Substitutions in a nanobody against a HutD family protein

The target is a HutD family protein from Gammaproteobacteria, possibly a single domain of it: FNLMWKRELLQAELLHRPLVGSMFFFCEPGVAWALHLLAGQAQFGADSGLPALQAGDTAWLAAGERQRHALSGGGELLAIRVCAAGA

The starting nanobody, numbered sequentially along its chain, is: EVQLVESGGGLVQPGGSLRLSCAASGGYDYMSNWGWFRQAPGKEREFVAAIHKGPSNTAYADSVKGRFTISADNSKNTAYLQMNSLKPEDTAVYYCAKDRGNWDWDWGQGTLVTVSS

In silico complex, binder last:
């Protein structure tokens, strides 16, 4: 049953930050991000291939090859860094 | 470290207008991005407006769109918030913020805006 113990498989860090200008999120093997915009408006850089965020939207930045995602705008952001659990 | 000082707050009747200013001094600032946030008694601090470099260079909270306008004069290291059609719900301490990069921010001390009959 895949939902029984997420903490044993994944570690997550929740960050609550204002967004004023640009923030950068780095994905790599074993590192992903969930970004939730609480208020305001923001856009990803073209390299991310993601639509703009409005208040209430969530974006998933998948783990994979190393990639930088730029998010630019203004608002209030919840960022969740999700990592594969360490040894 | 950049120091931020807000001014222009006060008591105003509903439907009135105020203009807030935020002056930055000290430190070194590459980014030229500014934000306004506010905190009403008993509530969490909330986003009001931002002006930044990039596409669609301004952003506003839904509750203030069409009533508030953010602007900046970077030659004076100053940002402004023009607040029109004020409502009692706009009563709060208003804070100016600047990004420092690396997910860090400088904040002002705040200026009180009271909208009341």
């Amino acid at each position: 049953f895949n939902l029984m113990w997420k903490r044993e498989l994944l570690q997550a860090e929740l960050l609550h930050r204002p967004l004023v200008g640009s923030m950068f999120f780095f994905c790599e093997p074993g590192v992903a991000w969930a970004l939730h915009l609480l208020a305001g408006q923001a856009q990803f850089g073209a390299d991310s291939g993601l639509p703009a965020l409005q208040a209430g939207d969530t974006a998933w930045l998948a783990a994979g090859e190393r990639q930088r995602h730029a998010l630019s705008g203004g608002g209030e952001l919840l960022a969740i860094r999700v990592c594969a659990a360490g040894a | 470290e950049v120091q931020l000082v807000e001014s222009g707050g006060g008591l105003v009747q509903p439907g009135g207008s105020l203009r807030l200013s935020c002056a930055a001094s000290g430190g070194y600032d590459y980014m030229s991005n500014w934000g306004w946030f506010r905190q009403a008694p008993g509530k969490e601090r909330e986003f009001v407006a931002a002006i930044h470099k990039g596409p669609s260079n301004t952003a506003y909270a839904d509750s203030v769109k069409g009533r508030f306008t953010i602007s900046a004069d970077n030659s004076k290291n100053t940002a402004y918030l023009q607040m029109n059609s004020l409502k009692p719900e706009d009563t709060a301490v208003y804070y100016c913020a600047k990004d420092r990069g690396n997910w860090d921010w400088d904040w002002g001390q705040g200026t009180l805006v009271t909208v009341s009959s």

All structures and binding effects described here are computed predictions, and none has been measured.

1. What happens when the starting nanobody takes P55Y, S56A and A59G in CDR2 together with W103V in CDR3? Predicted binding is greatly reduced, and the variant has no reliable modelled position on the target. In the starting design, W103 lies against target L15, M23, F25 and W33, while A59 rests on target Q41 and G74. P55 and S56 make little or no contact. Shrinking the side chains at 103 and 59 plausibly removes useful packing, though the substitutions cannot be judged separately. The starting nanobody remains the working design.

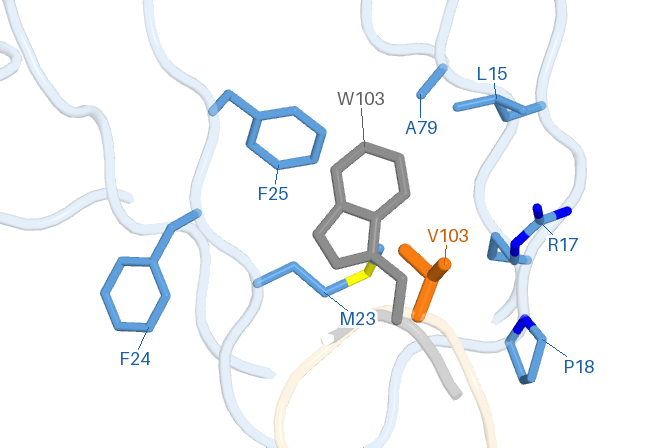
W103V near target L15, M23 and F25, with the variant overlaid on the earlier pose, the old side chain gray, the new one orange and target residues blue. Throughout, dashed lines are the polar contacts of just the one model drawn; the text counts only contacts that most of the models share.

2. How does the working design respond to N33A in CDR1, P55F in CDR2, and D99K and W103F in CDR3? Predicted binding is improved. D99 only grazes target V20, whereas the longer K99 packs against target S22 and hydrogen bonds to its backbone. F103 keeps the tryptophan's contacts with target M23 and F25, and neighboring N102 now meets target M23 and F24, bonding to the F24 backbone. A33 holds target V20 but lets go of G21, and F55 finds no lasting partner. The new backbone bonds may explain the gain, but no single substitution can be credited. All four enter the working design.

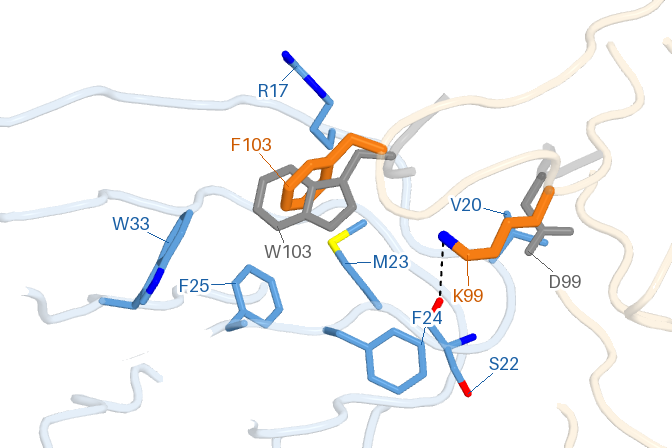
W103F and D99K beside target S22, M23, F24 and F25.

3. What does F103K do in CDR3? It is computed to be strongly unfavorable, leaving no dependable model of the complex. F103 lies on target M23 and F25, a nonpolar surface well suited to an aromatic ring. Lysine probably covers this surface poorly and brings a charge that is costly to bury. The working design keeps F103.

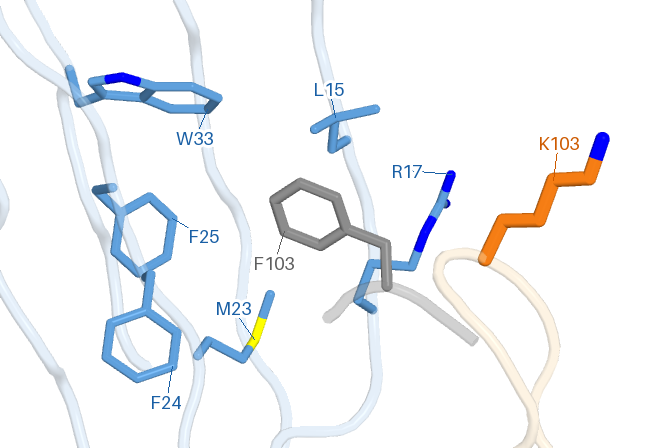
F103K near target L15, M23, F25 and W33.

4. What comes of combining A33F and G35D in CDR1 with T58I and A59S in CDR2? Predicted binding is sharply reduced, and the nanobody cannot be placed with confidence. Beforehand, A33 packs on target V20 and G35 just reaches it, while T58 skims target Q41 and A59 sits on target Q41 and G74. A large ring and a carboxylate may be hard to fit beside the nonpolar V20, although the CDR2 changes could also contribute. None is kept.

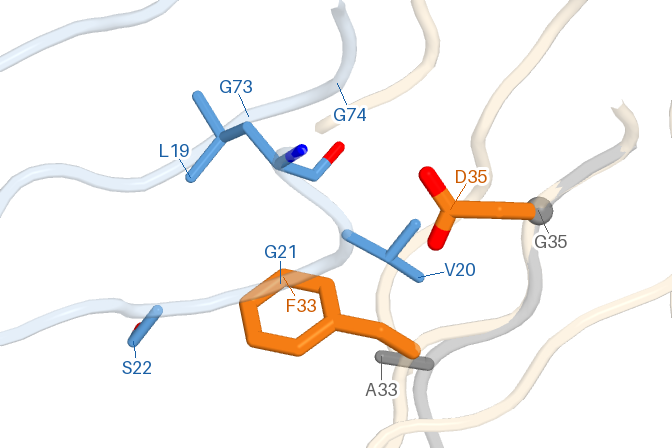
A33F and G35D near target L19, V20 and G21, with the variant overlaid on the earlier pose.

5. What is the effect of W34M in CDR1? This substitution is computed to be favorable. Both tryptophan and methionine make only glancing contact with target V20, so the contacts do not explain the gain. Position 34 usually faces the core of a nanobody, where the smaller, flexible methionine might support the loop better. M34 joins the working design.

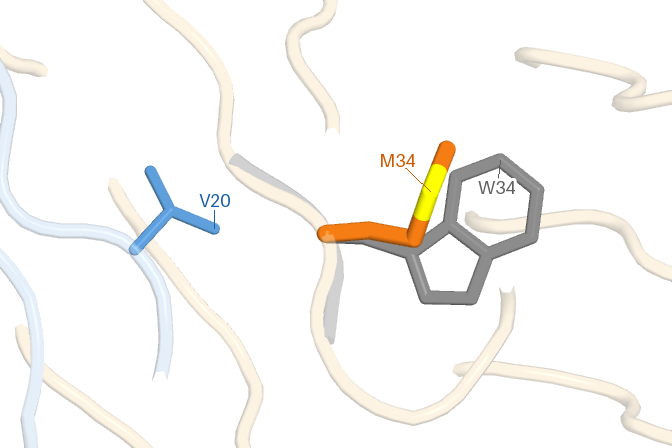
W34M with target V20.

6. How does A59G in CDR2 fare on its own? Predicted binding is greatly reduced. A59 packs on target Q41 and G74, but glycine loses G74 and scarcely reaches Q41. New packing of F55 on target S72 and of K99 on target S22 does not make up the difference. The alanine methyl group seems to fill a small but important space, and glycine may also loosen the nanobody backbone. A59 stays.

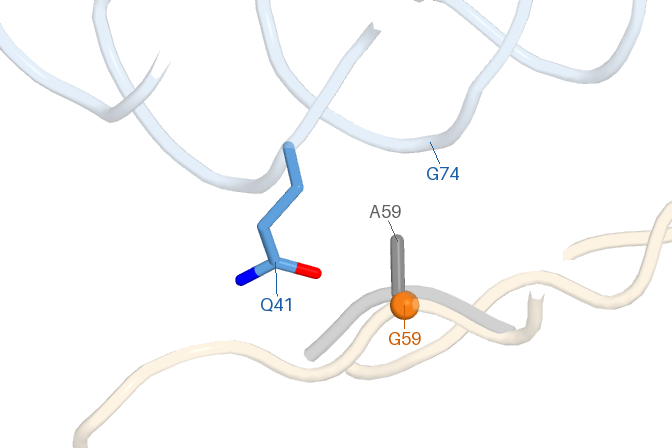
A59G beside target Q41 and G74.

7. What follows from A33G and G35T in CDR1 plus A50V and F55I in CDR2? The combination is computed to be highly unfavorable and yields no trustworthy bound arrangement. In the working design, A33 rests on target V20, G35 brushes that same residue, A50 lies just within reach of target G73 and G74, and F55 has no stable contact. The variant removes a methyl group at 33 and adds branched side chains at 35 and 50, any of which could spoil a close fit. The working design is unchanged.

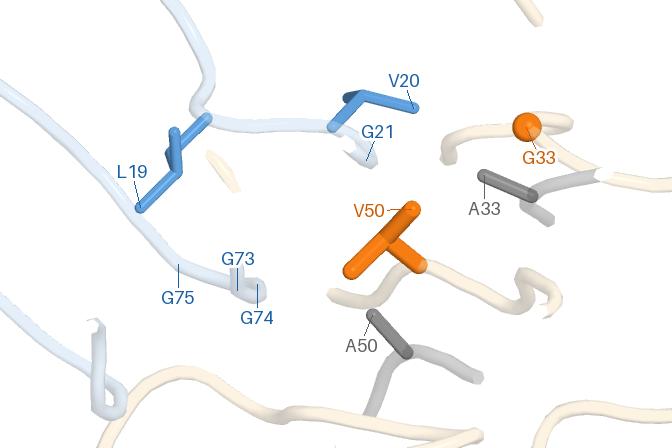
A50V and A33G near target V20, G21, G73 and G74.

8. What does G35L in CDR1 do by itself? Predicted binding is reduced by a wide margin, with no convincing placement on the target. G35 only just touches target V20, so a leucine might look like a way to add nonpolar packing. The result suggests instead that there is too little room for it, either against the target or within the nanobody. G35 is retained.

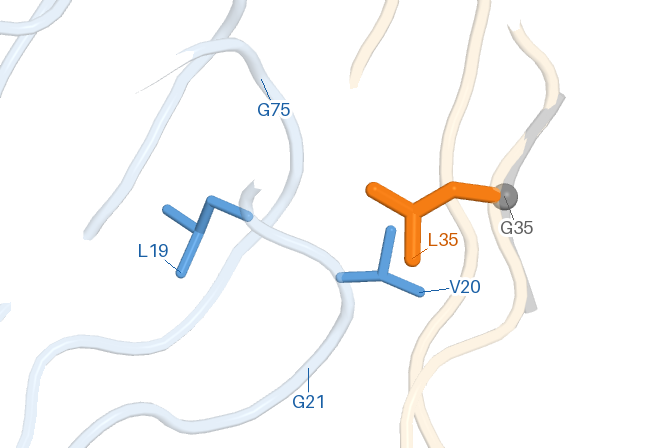
G35L near target L19, V20 and G21, with the variant overlaid on the earlier pose.

9. What happens with N102W in CDR3? The substitution is computed to be unfavorable. N102 packs on target M23 and F24 and hydrogen bonds to the F24 backbone. Tryptophan keeps the packing and extends to target F26, but the bond disappears. Nearby, F103 trades target F25 for R17, and W105 loses target M23. A small polar side chain that pairs with the backbone apparently serves this spot better than a bulky one that disturbs its neighbors. N102 stays.

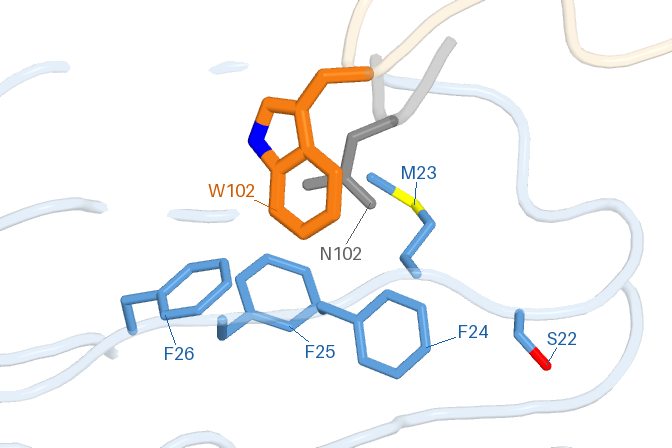
N102W beside target M23, F24 and F26.

10. How does H52D in CDR2 affect the working design? Predicted binding is reduced. In this design, H52 packs on target G21 and hydrogen bonds to target S22, while aspartate keeps no consistent contact. The shorter, negatively charged side chain probably cannot span the gap that the histidine ring fills. H52 is kept.

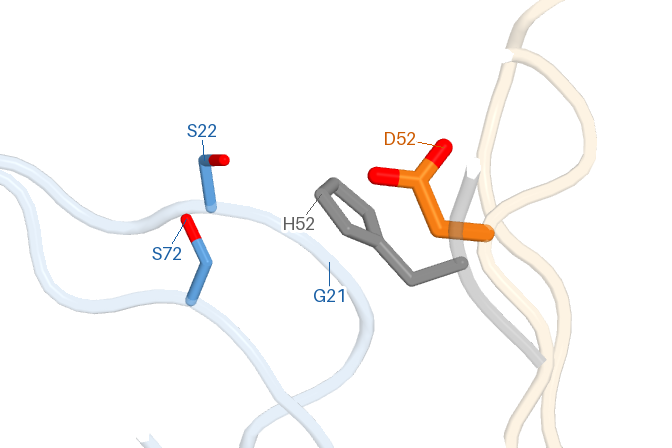
H52D near target G21, S22 and S72.

11. What is the result of K99V in CDR3? Predicted binding is severely reduced. The lysine hydrogen bonds to the backbone of target S22, whereas valine merely grazes target V20. Valine is short and has no side-chain donor, so the lost reach and bond are a likely cause. The working design retains K99.

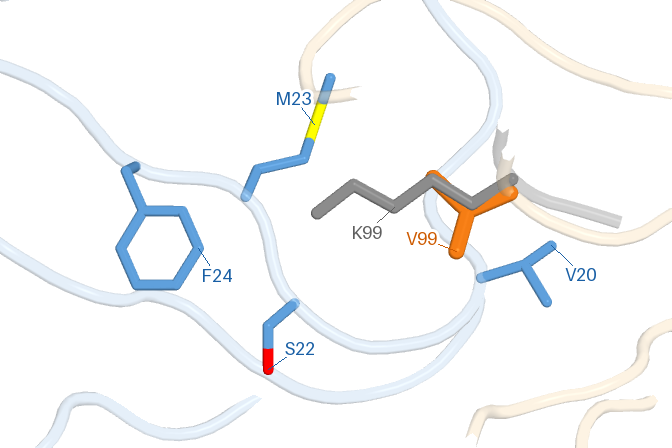
K99V near target V20 and S22.

12. What does W105Y do in CDR3? Predicted binding is improved. W105 lies against target R17, P18 and M23. Tyrosine packs on target P18 and V20 and hydrogen bonds to the backbone of both, while F103 picks up packing on target R17. A smaller ring tipped with a hydroxyl appears to suit this strand, since it can cover nonpolar side chains and also satisfy exposed backbone groups. Y105 is carried into the working design.

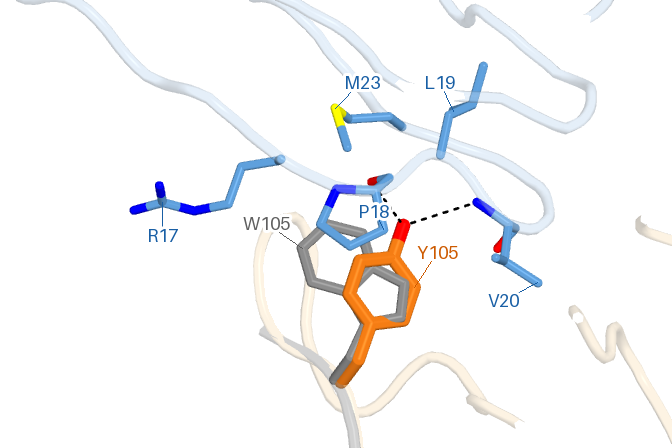
W105Y beside target R17, P18, V20 and M23.

13. How does K99Q fare in CDR3? It is computed to be unfavorable. Glutamine preserves the hydrogen bond to the target S22 backbone, adds a bond to the V20 backbone, and packs on target V20 and M23. However, Y105 loses its own bond to V20, and F103 loses both its packing on target F25 and its backbone bond to target R17. Glutamine may compete with Y105 and shift the loop, so that gains at one residue are outweighed by losses around it. K99 remains.

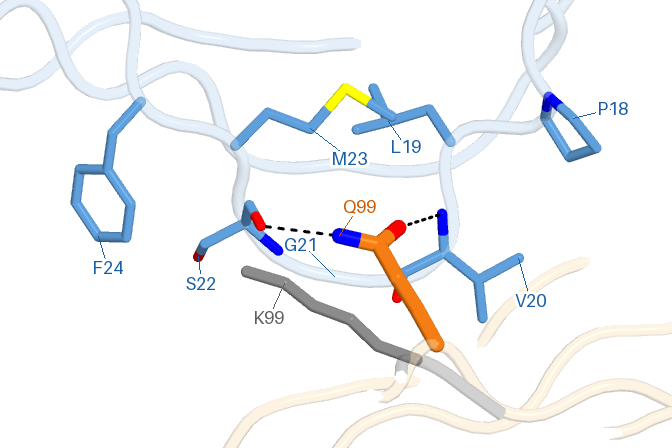
K99Q near target V20, S22 and M23.

14. What happens when G35P in CDR1 accompanies N102P, F103M and Y105V in CDR3? Predicted binding is greatly reduced. P35 packs more closely on target V20 than glycine does, but P102 gives up target F24 and only skims S22 and M23. M103 keeps just M23 from the target patch of L15, R17, M23 and F25, and V105 still touches target P18 and V20 without bonding to them. Farther away, Y60 loses its backbone bond to target Q41. The loss of aromatic packing and hydrogen bonds across CDR3 is a plausible cause, though the individual shares are unknown. Nothing is carried forward.

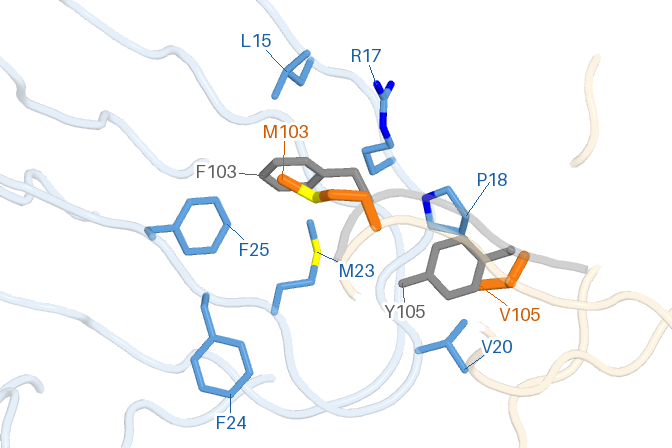
F103M and Y105V near target R17, P18, V20, M23 and F25.

15. What is the effect of A33L in CDR1? This variant is computed to be unfavorable. Alanine packs on target V20, yet the larger leucine makes only faint contact with target V20 and G21, and H52 comes away from target S72. The extra bulk seems to hold the surfaces apart or turn away from them. A33 stays in the working design.

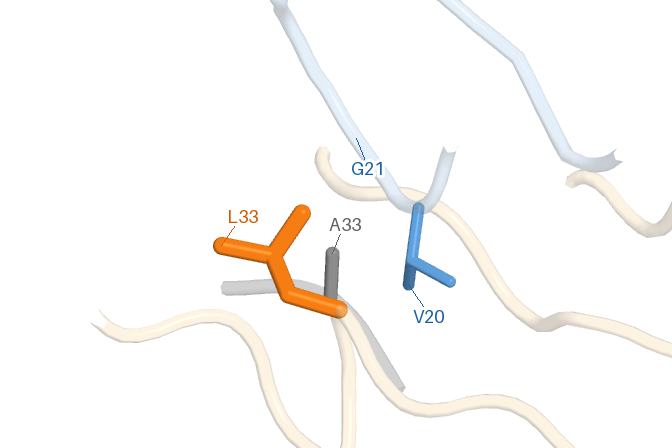
A33L beside target V20 and G21.

16. What comes of G35R in CDR1? Predicted binding is steeply reduced, and no reliable complex emerges. Arginine puts a long, charged side chain where glycine lightly touches the nonpolar target V20. Since uncharged leucine also fares badly here, size is a likelier common cause than charge. G35 is kept.

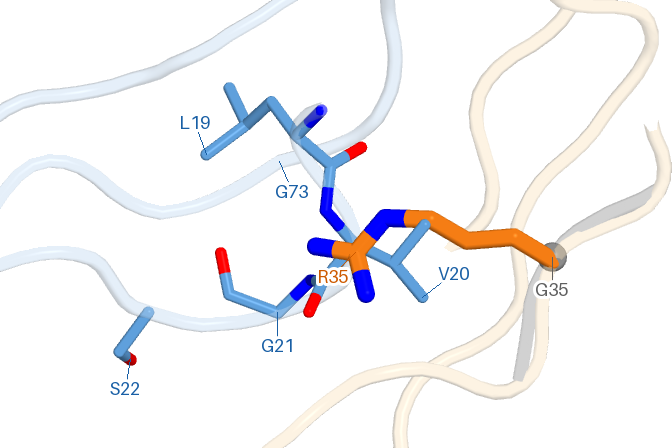
G35R near target V20, G21 and S22, with the variant overlaid on the earlier pose.

17. How do H52Y and A59N in CDR2 work together with A97M and N102F in CDR3? The set is computed to be strongly unfavorable. Y52 adds target G21 to the histidine's contacts with S72 and G73. N59 keeps the alanine's packing and hydrogen bonds to target Q41 and the G74 backbone, and M97 turns a slight touch on target V20 into packing. Against these gains, F102 loses target M23 and the bond to the F24 backbone, while F103 leaves target L15 and R17. The disturbance around 102 resembles that with N102W and may matter, but this variant does not isolate it. The working design stays as it is.

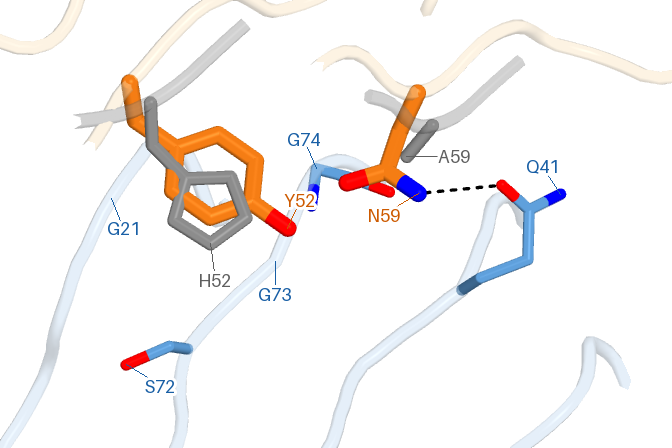
H52Y and A59N near target G21, Q41, S72, G73 and G74.

18. What does G35L in CDR1 do now that the working design carries Y105? Predicted binding is again greatly reduced, without a credible bound position. Glycine still sits at the edge of target V20, and the smaller ring at 105 does not appear to free any room for leucine. G35 remains.

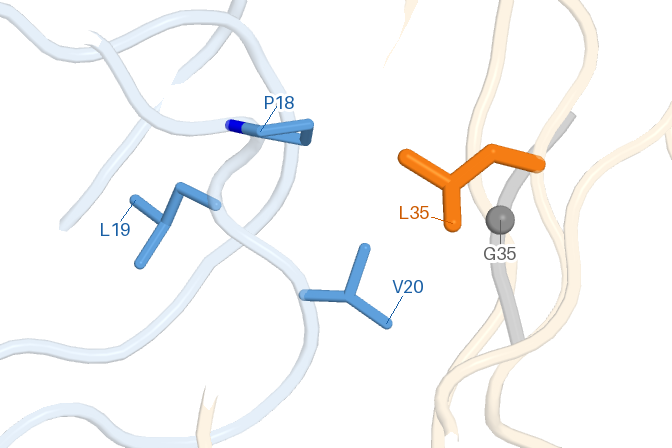
G35L near target P18, L19 and V20.

19. What happens with A50P in CDR2? The substitution is computed to be very unfavorable, and the model cannot settle on a binding arrangement. A50 has only slight contact with target G73 and G74, so lost packing explains little. Proline lacks a backbone NH and restricts the chain, and it may distort the nanobody strand leading into CDR2. A50 is retained.

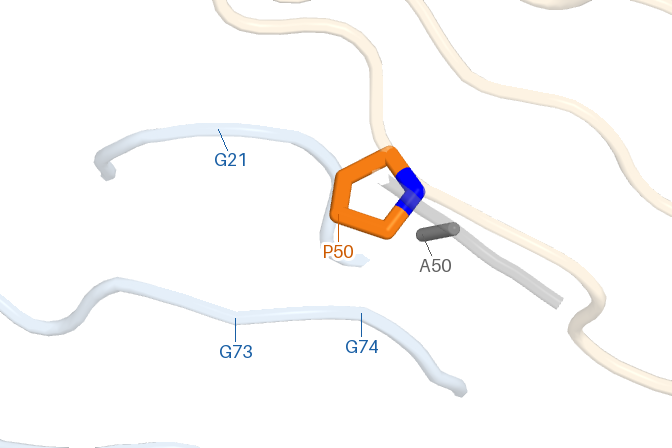
A50P near target G21, G73 and G74.

The best design overall is variant 12, which carries N33A, W34M, P55F, D99K, W103F and W105Y. Its predicted binding is greatly improved over the starting nanobody, and its interface is modelled with confidence.

Its sequence is: EVQLVESGGGLVQPGGSLRLSCAASGGYDYMSAMGWFRQAPGKEREFVAAIHKGFSNTAYADSVKGRFTISADNSKNTAYLQMNSLKPEDTAVYYCAKKRGNFDYDWGQGTLVTVSS

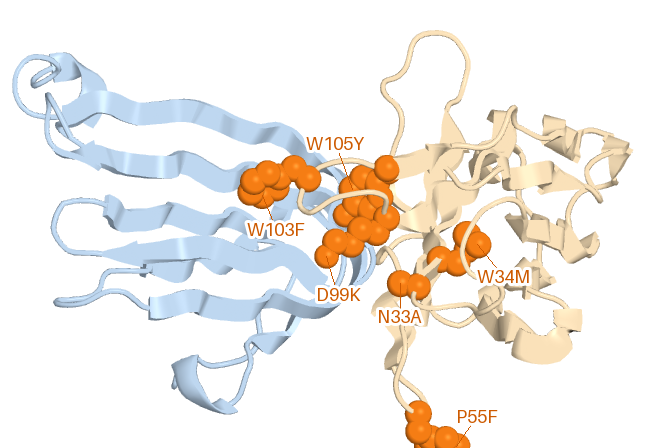
The whole final complex, with the target pale blue, the nanobody pale orange and the side chains that differ from the start shown as orange spheres.

What does this target want from a binder? The predictions favor a CDR3 that combines aromatic packing with hydrogen bonds to the target backbone between R17 and F24. Nanobody position 103 suits an aromatic ring, as in F103, over target L15, R17, M23 and F25. At 105, tyrosine both packs on and bonds to target P18 and V20. Position 99 favors lysine, a long donor that reaches the target S22 backbone, and 102 favors the small amide of asparagine, which bonds to the target F24 backbone.

Around this loop, the predictions favor a close fit made with small residues. A33 and G35 suit the space beside target V20, A59 supplies a methyl group against target Q41 and G74, and A50 is best left in place. H52 covers target S72 and G73, and methionine is preferred to tryptophan at 34 despite little contact. The nanobody framework also contributes, although it is never varied: F37 packs on target P18 and V20, W107 on target P18, and F47 on target A39, G40, G74 and G75, while the Y60 backbone bonds to target Q41.

The predictions argue against bulk at nanobody positions 33, 35 and 102, proline at 50, aspartate at 52, glycine at 59, valine or glutamine at 99, and lysine at 103. They also favor judging a substitution by the whole interface, because new contacts at one residue can come at the expense of those its neighbors already make.